Mutating a nanobody against A1AO H+ ATPase subunit F

The target was A1AO H+ ATPase subunit F from Thermoplasmatales, possibly a single domain of it: MNNICVIGERELITGFKLIGIGDAFEFKDKNDVLRIFNAKKYKYIFLSQSTERYFNENELNILKSSIDPLVIFVPMPGISEEESVFELAKRILGIDIGD

The starting nanobody, numbered sequentially along its chain, was: QVQLVESGGGSVQAGGSLRLSCAASGSITRHYDFGWFRQAPGKEREGVAALIVDDGKAYYADSVKGRFTVSLDNAKNTVYLQMNSLKPEDTALYYCAAFEGKYDSSGPSAIETYWGQGTQVTVSA

Computed backbone of the complex, before any changes:
């Protein structure tokens, strides 16, 4: 799925890779996020919520107000939360797995 | 680039155990994490387990938690999937995957996924 990416910690991106959703990027610094955002390659960017602290107010307003790409801030999952990220992504994307 | 070869598949009765192996060779670095996936006939490939090499944390699909264990032997560059209490629903072609992080590159690089050829697991009732 090339319309979706996740950017965050290895735990978050491992969860996304396990459920098979999109491209994954390990977060290194905010400028990588802004480059991915501005490239307009993805319709949906799942961004670790922990990264918010690195952005200034103007950058956050740009990210949070965008509709293409849509930026979704994801709470950092605990050890047993990979299903929570999976379920959230499915609901947001409208994917029905028949659970 | 990394090459992955799975082995250890076979036929077993329900309740039995199998251990799959995934030997990694080629350009092997500490920047790889590993996953196990499976694909049953007529179904999409699904993630089963993953292992983060640096800290040894493992993640499992709900359908296999408590029955499957993923591990790594660094000396042999081999990832294992220990499958216990097997059920007919576990019948599938099992694939090893490596997730390559490009942590030393300038700018953002997507994590690449490399796949093995798969090993068949068949669980009869």
């Amino acid at each position: 799925m090339n319309n979706i990416c996740v950017i965050g910690e290895r735990e978050l991106i491992t969860g996304f890779k396990l459920i098979g959703i999109g491209d994954a990027f390990e977060f290194k610094d905010k400028n990588d996020v802004l480059r991915i955002f501005n490239a307009k390659k993805y319709k949906y960017i799942f961004l670790s919520q922990s990264t918010e602290r690195y952005f200034n107010e103007n950058e956050l307003n740009i990210l949070k107000s965008s509709i293409d790409p849509l930026v979704i801030f994801v709470p950092m999952p605990g050890i047993s939360e990979e299903e929570s990220v999976f379920e959230l992504a499915k609901r947001i994307l409208g994917i029905d797995i028949g659970d | 680039q990394v090459q992955l070869v799975e082995s250890g598949g076979g036929s077993v009765q329900a309740g039995g155990s199998l251990r799959l192996s995934c030997a990694a060779s080629g350009s092997i670095t500490r920047h790889y994490d590993f996953g196990w996936f499976r694909q049953a006939p007529g179904k999409e490939r699904e993630g089963v387990a993953a292992l983060i090499v640096d800290d040894g944390k493992a993640y499992y699909a709900d359908s296999v938690k408590g029955r499957f264990t993923v591990s790594l032997d660094n000396a042999k560059n081999t990832v294992y999937l220990q499958m216990n209490s097997l059920k007919p629903e576990d019948t599938a072609l099992y694939y090893c995957a490596a997730f390559e992080g490009k942590y030393d590159s300038s700018g953002p690089s997507a994590i690449e996924t490399y796949w093995g050829q798969g090993t068949q697991v068949t669980v009869s009732a």

Every structure and binding outcome described here came from computation, and none was measured.

The predicted affinity of the D33K/Y103F/T113S variant came out far behind that of the starting design, the first incumbent. It could not be placed reliably on the target. In the incumbent, binder Asp33 formed a salt bridge with target Arg10, binder Thr113 hydrogen-bonded to target Lys17, and binder Tyr103 grazed target Lys28. Putting lysine opposite an arginine plausibly turned attraction into repulsion, although that mutation was not tested alone.

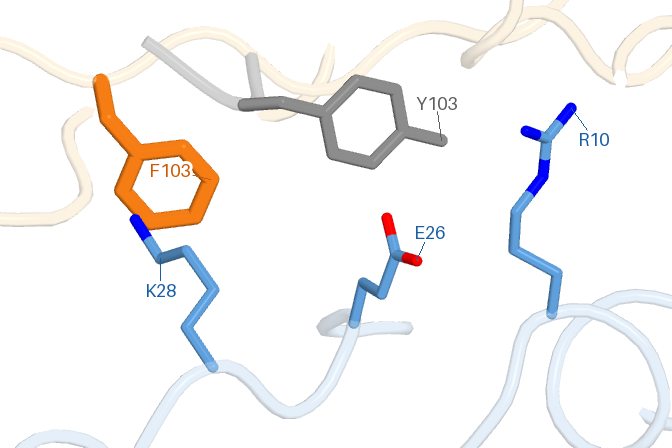
Y103F is overlaid on the earlier pose near target Arg10, Glu26 and Lys28, with the old side chain gray, the new one orange and target residues blue. Each close-up shows one of several predicted models, with close polar atoms joined by dashes; the discussion ignores those that don't recur across predictions.

Variant D33K/G107L showed a large loss in predicted affinity. Again no dependable complex emerged. Binder Gly107 had lain at the edge of target Asp32 and Arg35, where leucine might not fit, but the charge reversal shared with the previous variant was the simpler suspect.

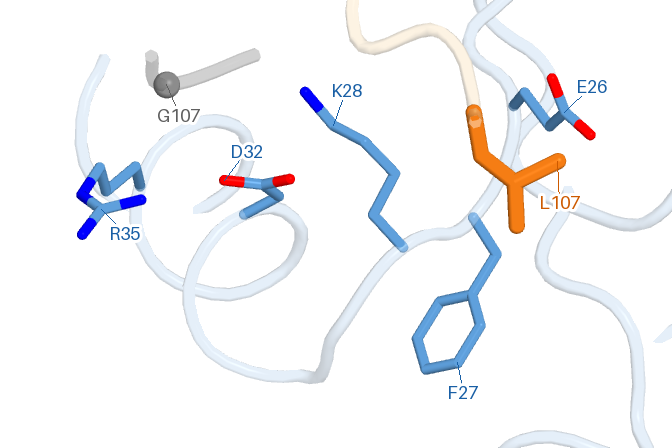
G107L is overlaid on the earlier pose near target Lys28, Asp32 and Arg35.

With Y103T/P108A/T113D in place, predicted binding rose, and this variant became the incumbent. Binder Asp113 packed against target Lys17 and formed a salt bridge where threonine had offered a hydrogen bond. Binder Ala108 kept proline's contact with target Phe25 but lost target Asp32, while binder Thr103 made no lasting contact. Elsewhere, binder Ser109 paired its backbone with that of target Glu26, binder Lys65 bridged to target Glu87, and binder Tyr32 gained a backbone hydrogen bond to target Arg10, though some packing on target Arg10 and Asp23 was lost. Charge pairing with Lys17 was an appealing explanation, but the three mutations shared the credit.

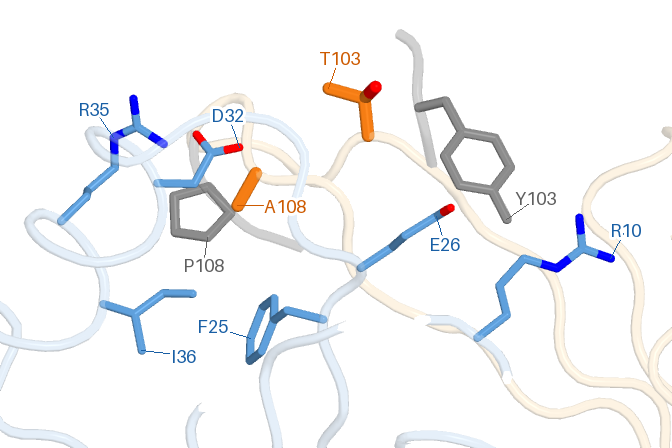
P108A and Y103T are shown with target Phe25, Glu26 and Asp32.

The S109T/A110R variant, built from that incumbent, was predicted to be the stronger binder and replaced it. Binder Thr109 kept serine's backbone hydrogen bond with target Glu26 and its packing on target Glu26 and Lys28. Binder Arg110 rested on target Phe25, as alanine had, but brought a positive charge near target Lys41, and binder Tyr32 lost its hydrogen bond. These contacts did not explain the gain. Possibly the branched threonine favored an extended backbone suited to pairing with the target's strand.

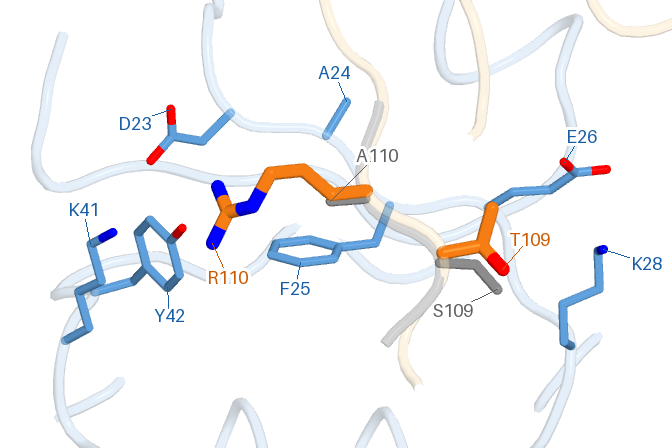
S109T and A110R are shown with target Phe25, Glu26, Lys28 and Lys41.

Owing to H31E/A50I/Y59P, the modelled complex weakened. Binder Ile50 reached target Thr14 and Lys17 as well as Leu18, and binder Pro59 touched target Thr14 and Leu18 where tyrosine had touched target Val85. Binder position 31 still only skimmed target Arg10. However, binder Phe37, Ile111 and Asp113 lost their packing on target Leu18, Phe25 and Lys17, respectively. Extra bulk or proline's constrained backbone may have displaced contacts worth more than the new ones.

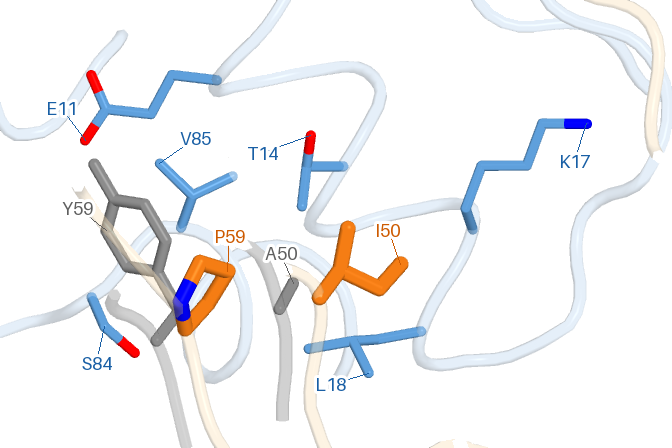
Y59P and A50I are shown with target Thr14, Lys17, Leu18 and Val85.

When the binder took on Y59L/D104N/R110K, its engagement with the target was predicted to be preserved, and the incumbent stayed. Binder Lys110 behaved like arginine, lying on target Phe25 near Lys41. Binder Leu59 traded target Val85 for Thr14 and Leu18, and binder Asn104 lost a faint touch on target Phe25. Binder Lys57 gained a salt bridge with target Glu11 and binder Ile52 packed on target Arg10, while binder Ile111 left target Phe25. The gains and losses may have cancelled.

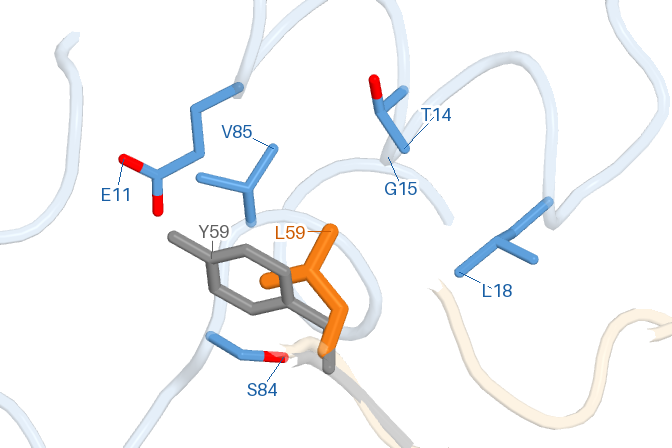
Y59L is shown with target Thr14, Leu18 and Val85.

Set against the incumbent, Y32F/G107S/T109V came out behind in predicted affinity. Binder positions 32 and 107 remained peripheral, but Val109 lost the backbone hydrogen bond with target Glu26 and the packing on target Glu26 and Lys28. Binder Asp113 also stopped packing on target Lys17. Valine has nearly threonine's shape, so the missing hydroxyl may have helped hold the binder's CDR3 loop against the strand.

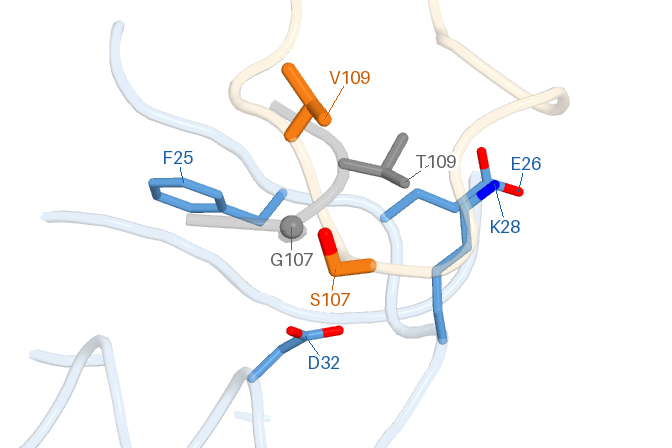
T109V and G107S are shown with target Phe25, Glu26, Lys28 and Asp32.

Variant Y32W/V53A/D113H brought a large loss in computed affinity. No trustworthy bound structure was obtained. Binder Tyr32 and Val53 had only brushed target Arg10, whereas binder Asp113 had held the salt bridge with target Lys17. Losing that negative charge seemed the likeliest cause, though the bulky tryptophan could have contributed.

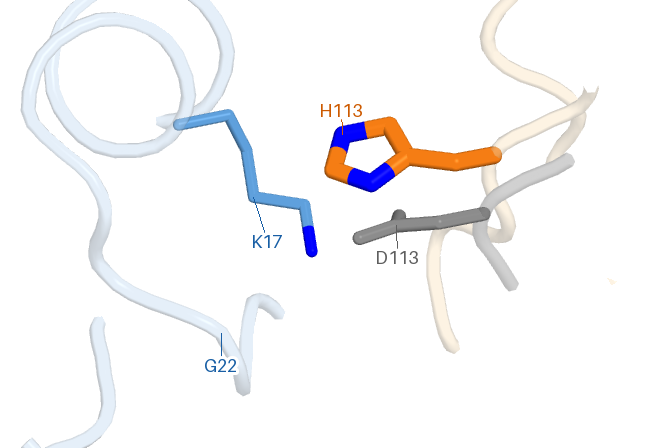
D113H is shown with target Lys17 and Gly22.

With Y32D/D54W/I111V in place, predicted binding stayed level, and the incumbent was retained. Binder Val111 kept the backbone pairing with target Ala24 and the packing on target Ile13, Lys17 and Ala24. It exchanged target Phe25 for Arg10 and added a backbone hydrogen bond to Lys17. Binder Trp54 gave up the salt bridge with target Arg10, while binder His31 gained a backbone hydrogen bond to that arginine and binder Asp32 hardly reached it. The bridge from position 54 therefore looked replaceable.

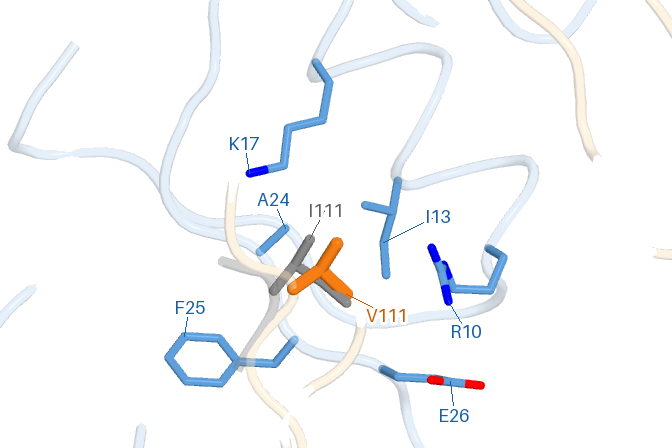
I111V is shown with target Ile13, Lys17, Ala24 and Phe25.

Built from the incumbent, H31F/D113L was predicted to be much the weaker binder. Its position on the target could not be established. Binder His31 had scarcely touched target Arg10, so suspicion again fell on binder position 113. Leucine resembles aspartate in its branching but has no charge to offer target Lys17.

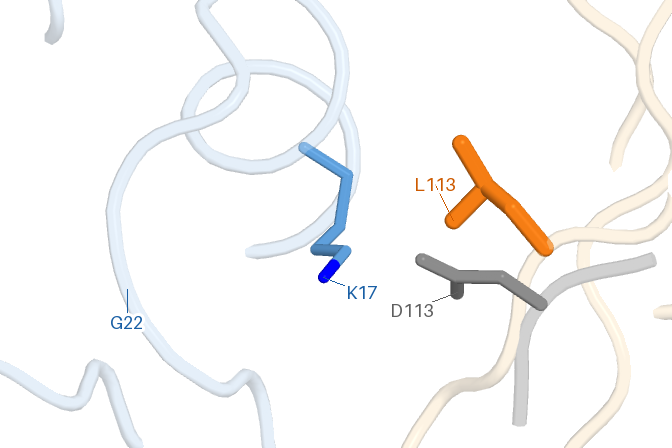
D113L is shown with target Lys17 and Gly22.

Owing to R30S/T103K/I111V, the modelled complex strengthened, and all three mutations were carried forward. Binder Ser30 lost arginine's backbone hydrogen bond to target Arg10, and binder Lys103 found no steady partner. Binder Val111 matched isoleucine, packing on target Ile13, Lys17, Ala24 and Phe25 and pairing with the Ala24 backbone. The contacts left the improvement unexplained, although removing a positive charge near target Arg10 might have helped.

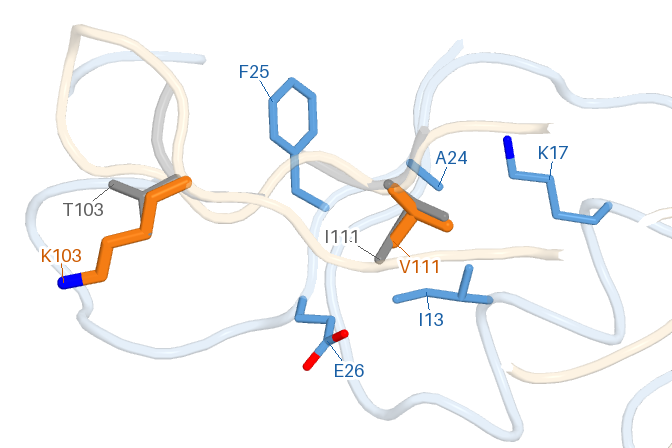
I111V and T103K are shown with target Ile13, Lys17, Ala24 and Phe25.

When the new incumbent took on K57F/F99V/T109K, its engagement was predicted to be severely impaired. There was no reliable complex to inspect. Binder Phe99 had packed on target Lys17 and binder Thr109 on target Glu26 and Lys28, while binder Lys57 had merely grazed target Ile79. Valine may have been too short to cover Lys17, and the new lysine may have been repelled by Lys28.

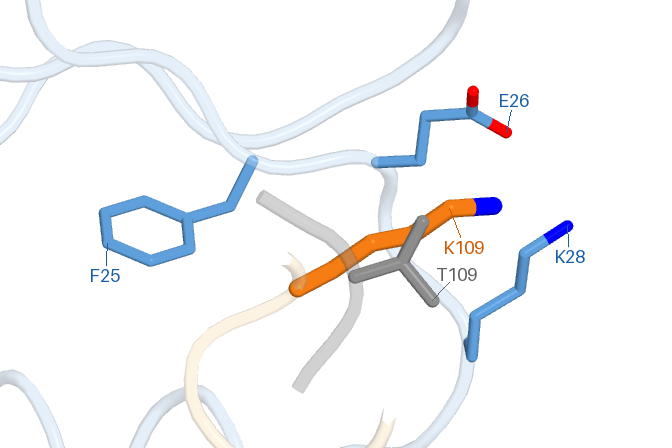
T109K is overlaid on the earlier pose near target Phe25, Glu26 and Lys28.

The predicted affinity of G107Y/T109D came out far behind the incumbent's. Binder Asp109 lost the backbone hydrogen bond and close packing at target Glu26, and binder Ala108 came off target Phe25. Binder Tyr107 only skimmed target Lys28 and Asp32, and a new hydrogen bond from binder His31 to target Glu26 did not make up the difference. An acid beside that glutamate, or the loss of a flexible glycine, could have pulled the loop away.

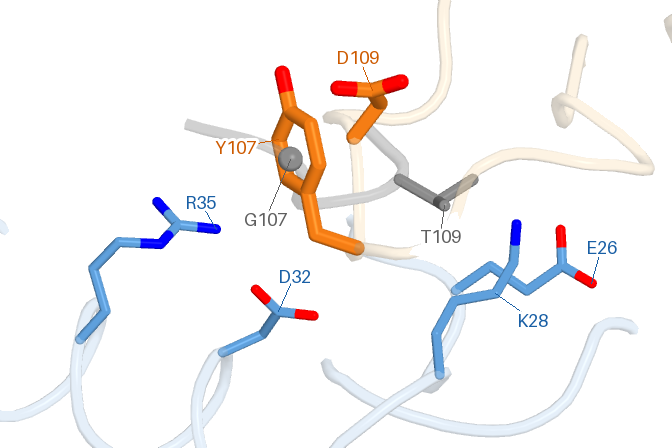
T109D and G107Y are shown with target Glu26, Lys28, Asp32 and Arg35.

Variant A108D/R110S/D113S showed a steep loss in predicted affinity. Its binding geometry was left uncertain. Binder Ala108 had packed on target Phe25 and Asp32, an unpromising setting for another acid. The serines shortened the binder's side chain at 110, which had also lain on Phe25, and removed the charge facing target Lys17. Any of the three could have hurt.

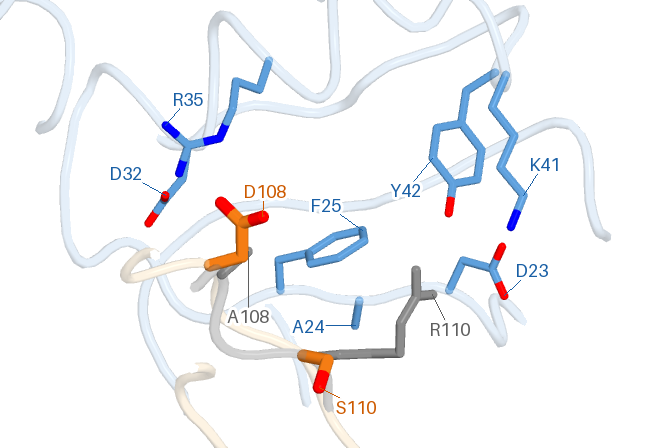
R110S and A108D are overlaid on the earlier pose near target Phe25, Asp32 and Lys41.

With H31F/Y32E/R110P in place, predicted binding fell sharply. Binder Phe31 made no lasting contact, and binder Glu32 packed on target Arg10 but sat near the like charge of target Glu26. Binder Pro110 still touched target Phe25. Because both its neighbors hydrogen-bonded to the target's backbone, proline may have strained that stretch, though the contacts did not show it directly.

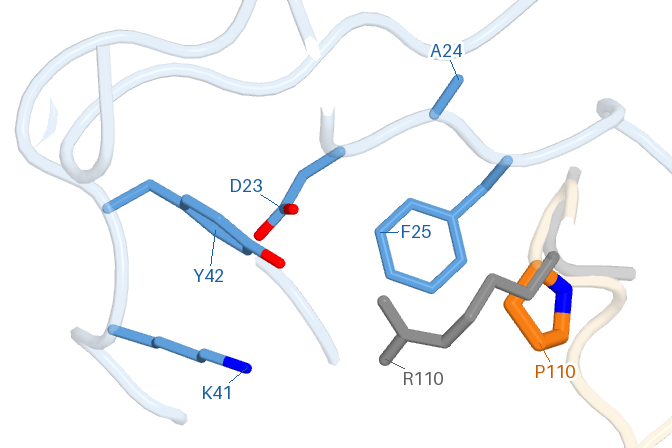
R110P is shown with target Ala24, Phe25 and Lys41.

The D54F/R110L variant was predicted to be a weaker binder than the incumbent. Binder Phe54 lost the salt bridge with target Arg10, while binder Leu110 stayed on target Phe25 and removed the like-charge pairing with target Lys41. Since that bridge had been lost before without a net penalty, the result hinted that position 110 preferred a long, basic side chain despite the nearby lysine.

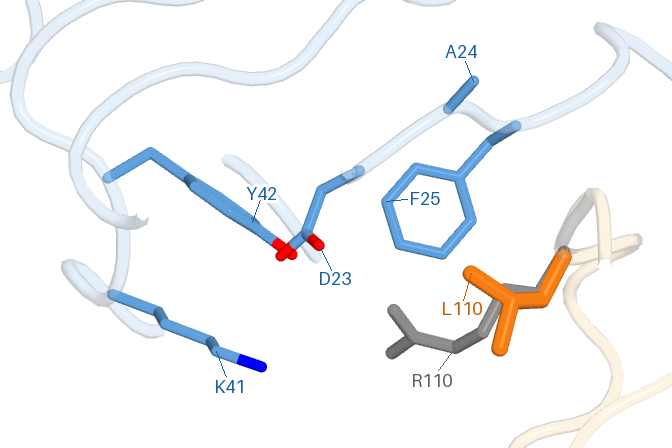
R110L is shown with target Asp23, Phe25 and Lys41.

After H31N/D54R/S106R, the modelled complex remained about as strong as before, and the incumbent stood. Binder Arg54 replaced the salt bridge to target Arg10 with a like charge, and binder Asn31 remained peripheral. Binder Arg106 kept a backbone hydrogen bond to target Arg35 and added packing there, while binder Tyr32 regained its backbone hydrogen bond to target Arg10. Either these gains compensated, or the charge at position 54 mattered little.

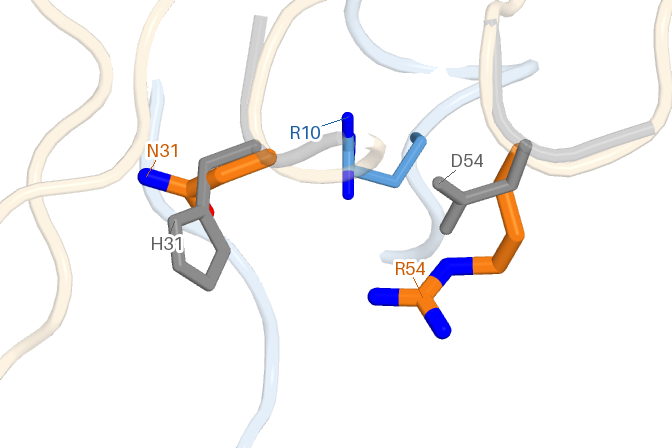
D54R and H31N are shown with target Arg10.

When the binder took on A50P/Y59F/T109V, its engagement was expected to be greatly impaired. No convincing bound arrangement was found. Binder Ala50 had packed on target Leu18, binder Tyr59 on target Ser84 and Val85, and binder Thr109 had paired with target Glu26. Valine at 109 had already accompanied a loss, and proline may additionally have distorted the binder's backbone beside Leu18.

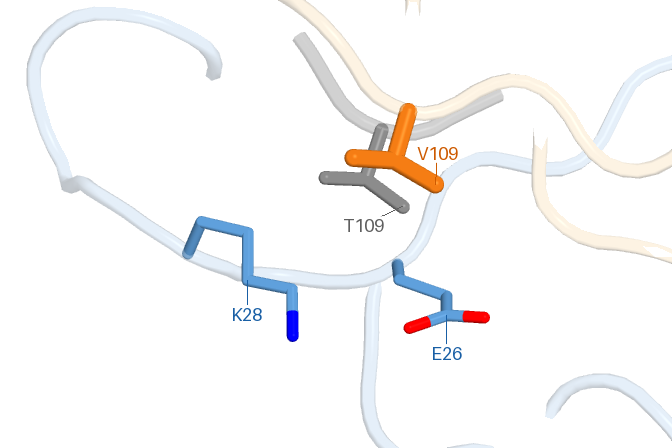
T109V is shown with target Glu26 and Lys28.

The best design overall carried R30S/Y103K/P108A/S109T/A110R/I111V/T113D and was predicted to bind far better than the start, with a confidently modelled interface: QVQLVESGGGSVQAGGSLRLSCAASGSITSHYDFGWFRQAPGKEREGVAALIVDDGKAYYADSVKGRFTVSLDNAKNTVYLQMNSLKPEDTALYYCAAFEGKKDSSGATRVEDYWGQGTQVTVSA

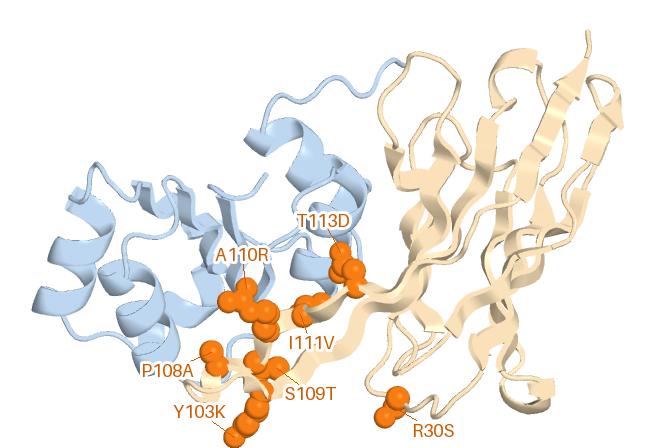
The final complex is shown with the target pale blue, the binder pale orange and the side chains that differ from the start as orange spheres.

The predictions favored a binder whose CDR3 lay along the target's strand, with binder positions 109 and 111 pairing backbone to backbone with target Glu26 and Ala24. On the binder, they favored a small hydroxyl side chain at 109, arginine or lysine at 110 over target Phe25, valine or isoleucine at 111, alanine at 108, and aspartate at 113 opposite target Lys17. Against the target's helix, the best design kept binder Asp33 paired with target Arg10, binder Phe99 on target Lys17, and binder Phe37, Gly47 and Ala50 around target Leu18. Binder positions 54, 59 and 103 tolerated some change.

The predictions disfavored variants with lysine at binder position 33, serine, histidine or leucine at 113, valine or a charged residue at 109, serine, leucine or proline at 110, or replacements for the small Ala50 and Gly107. Because every variant combined mutations, each of these preferences remained an inference.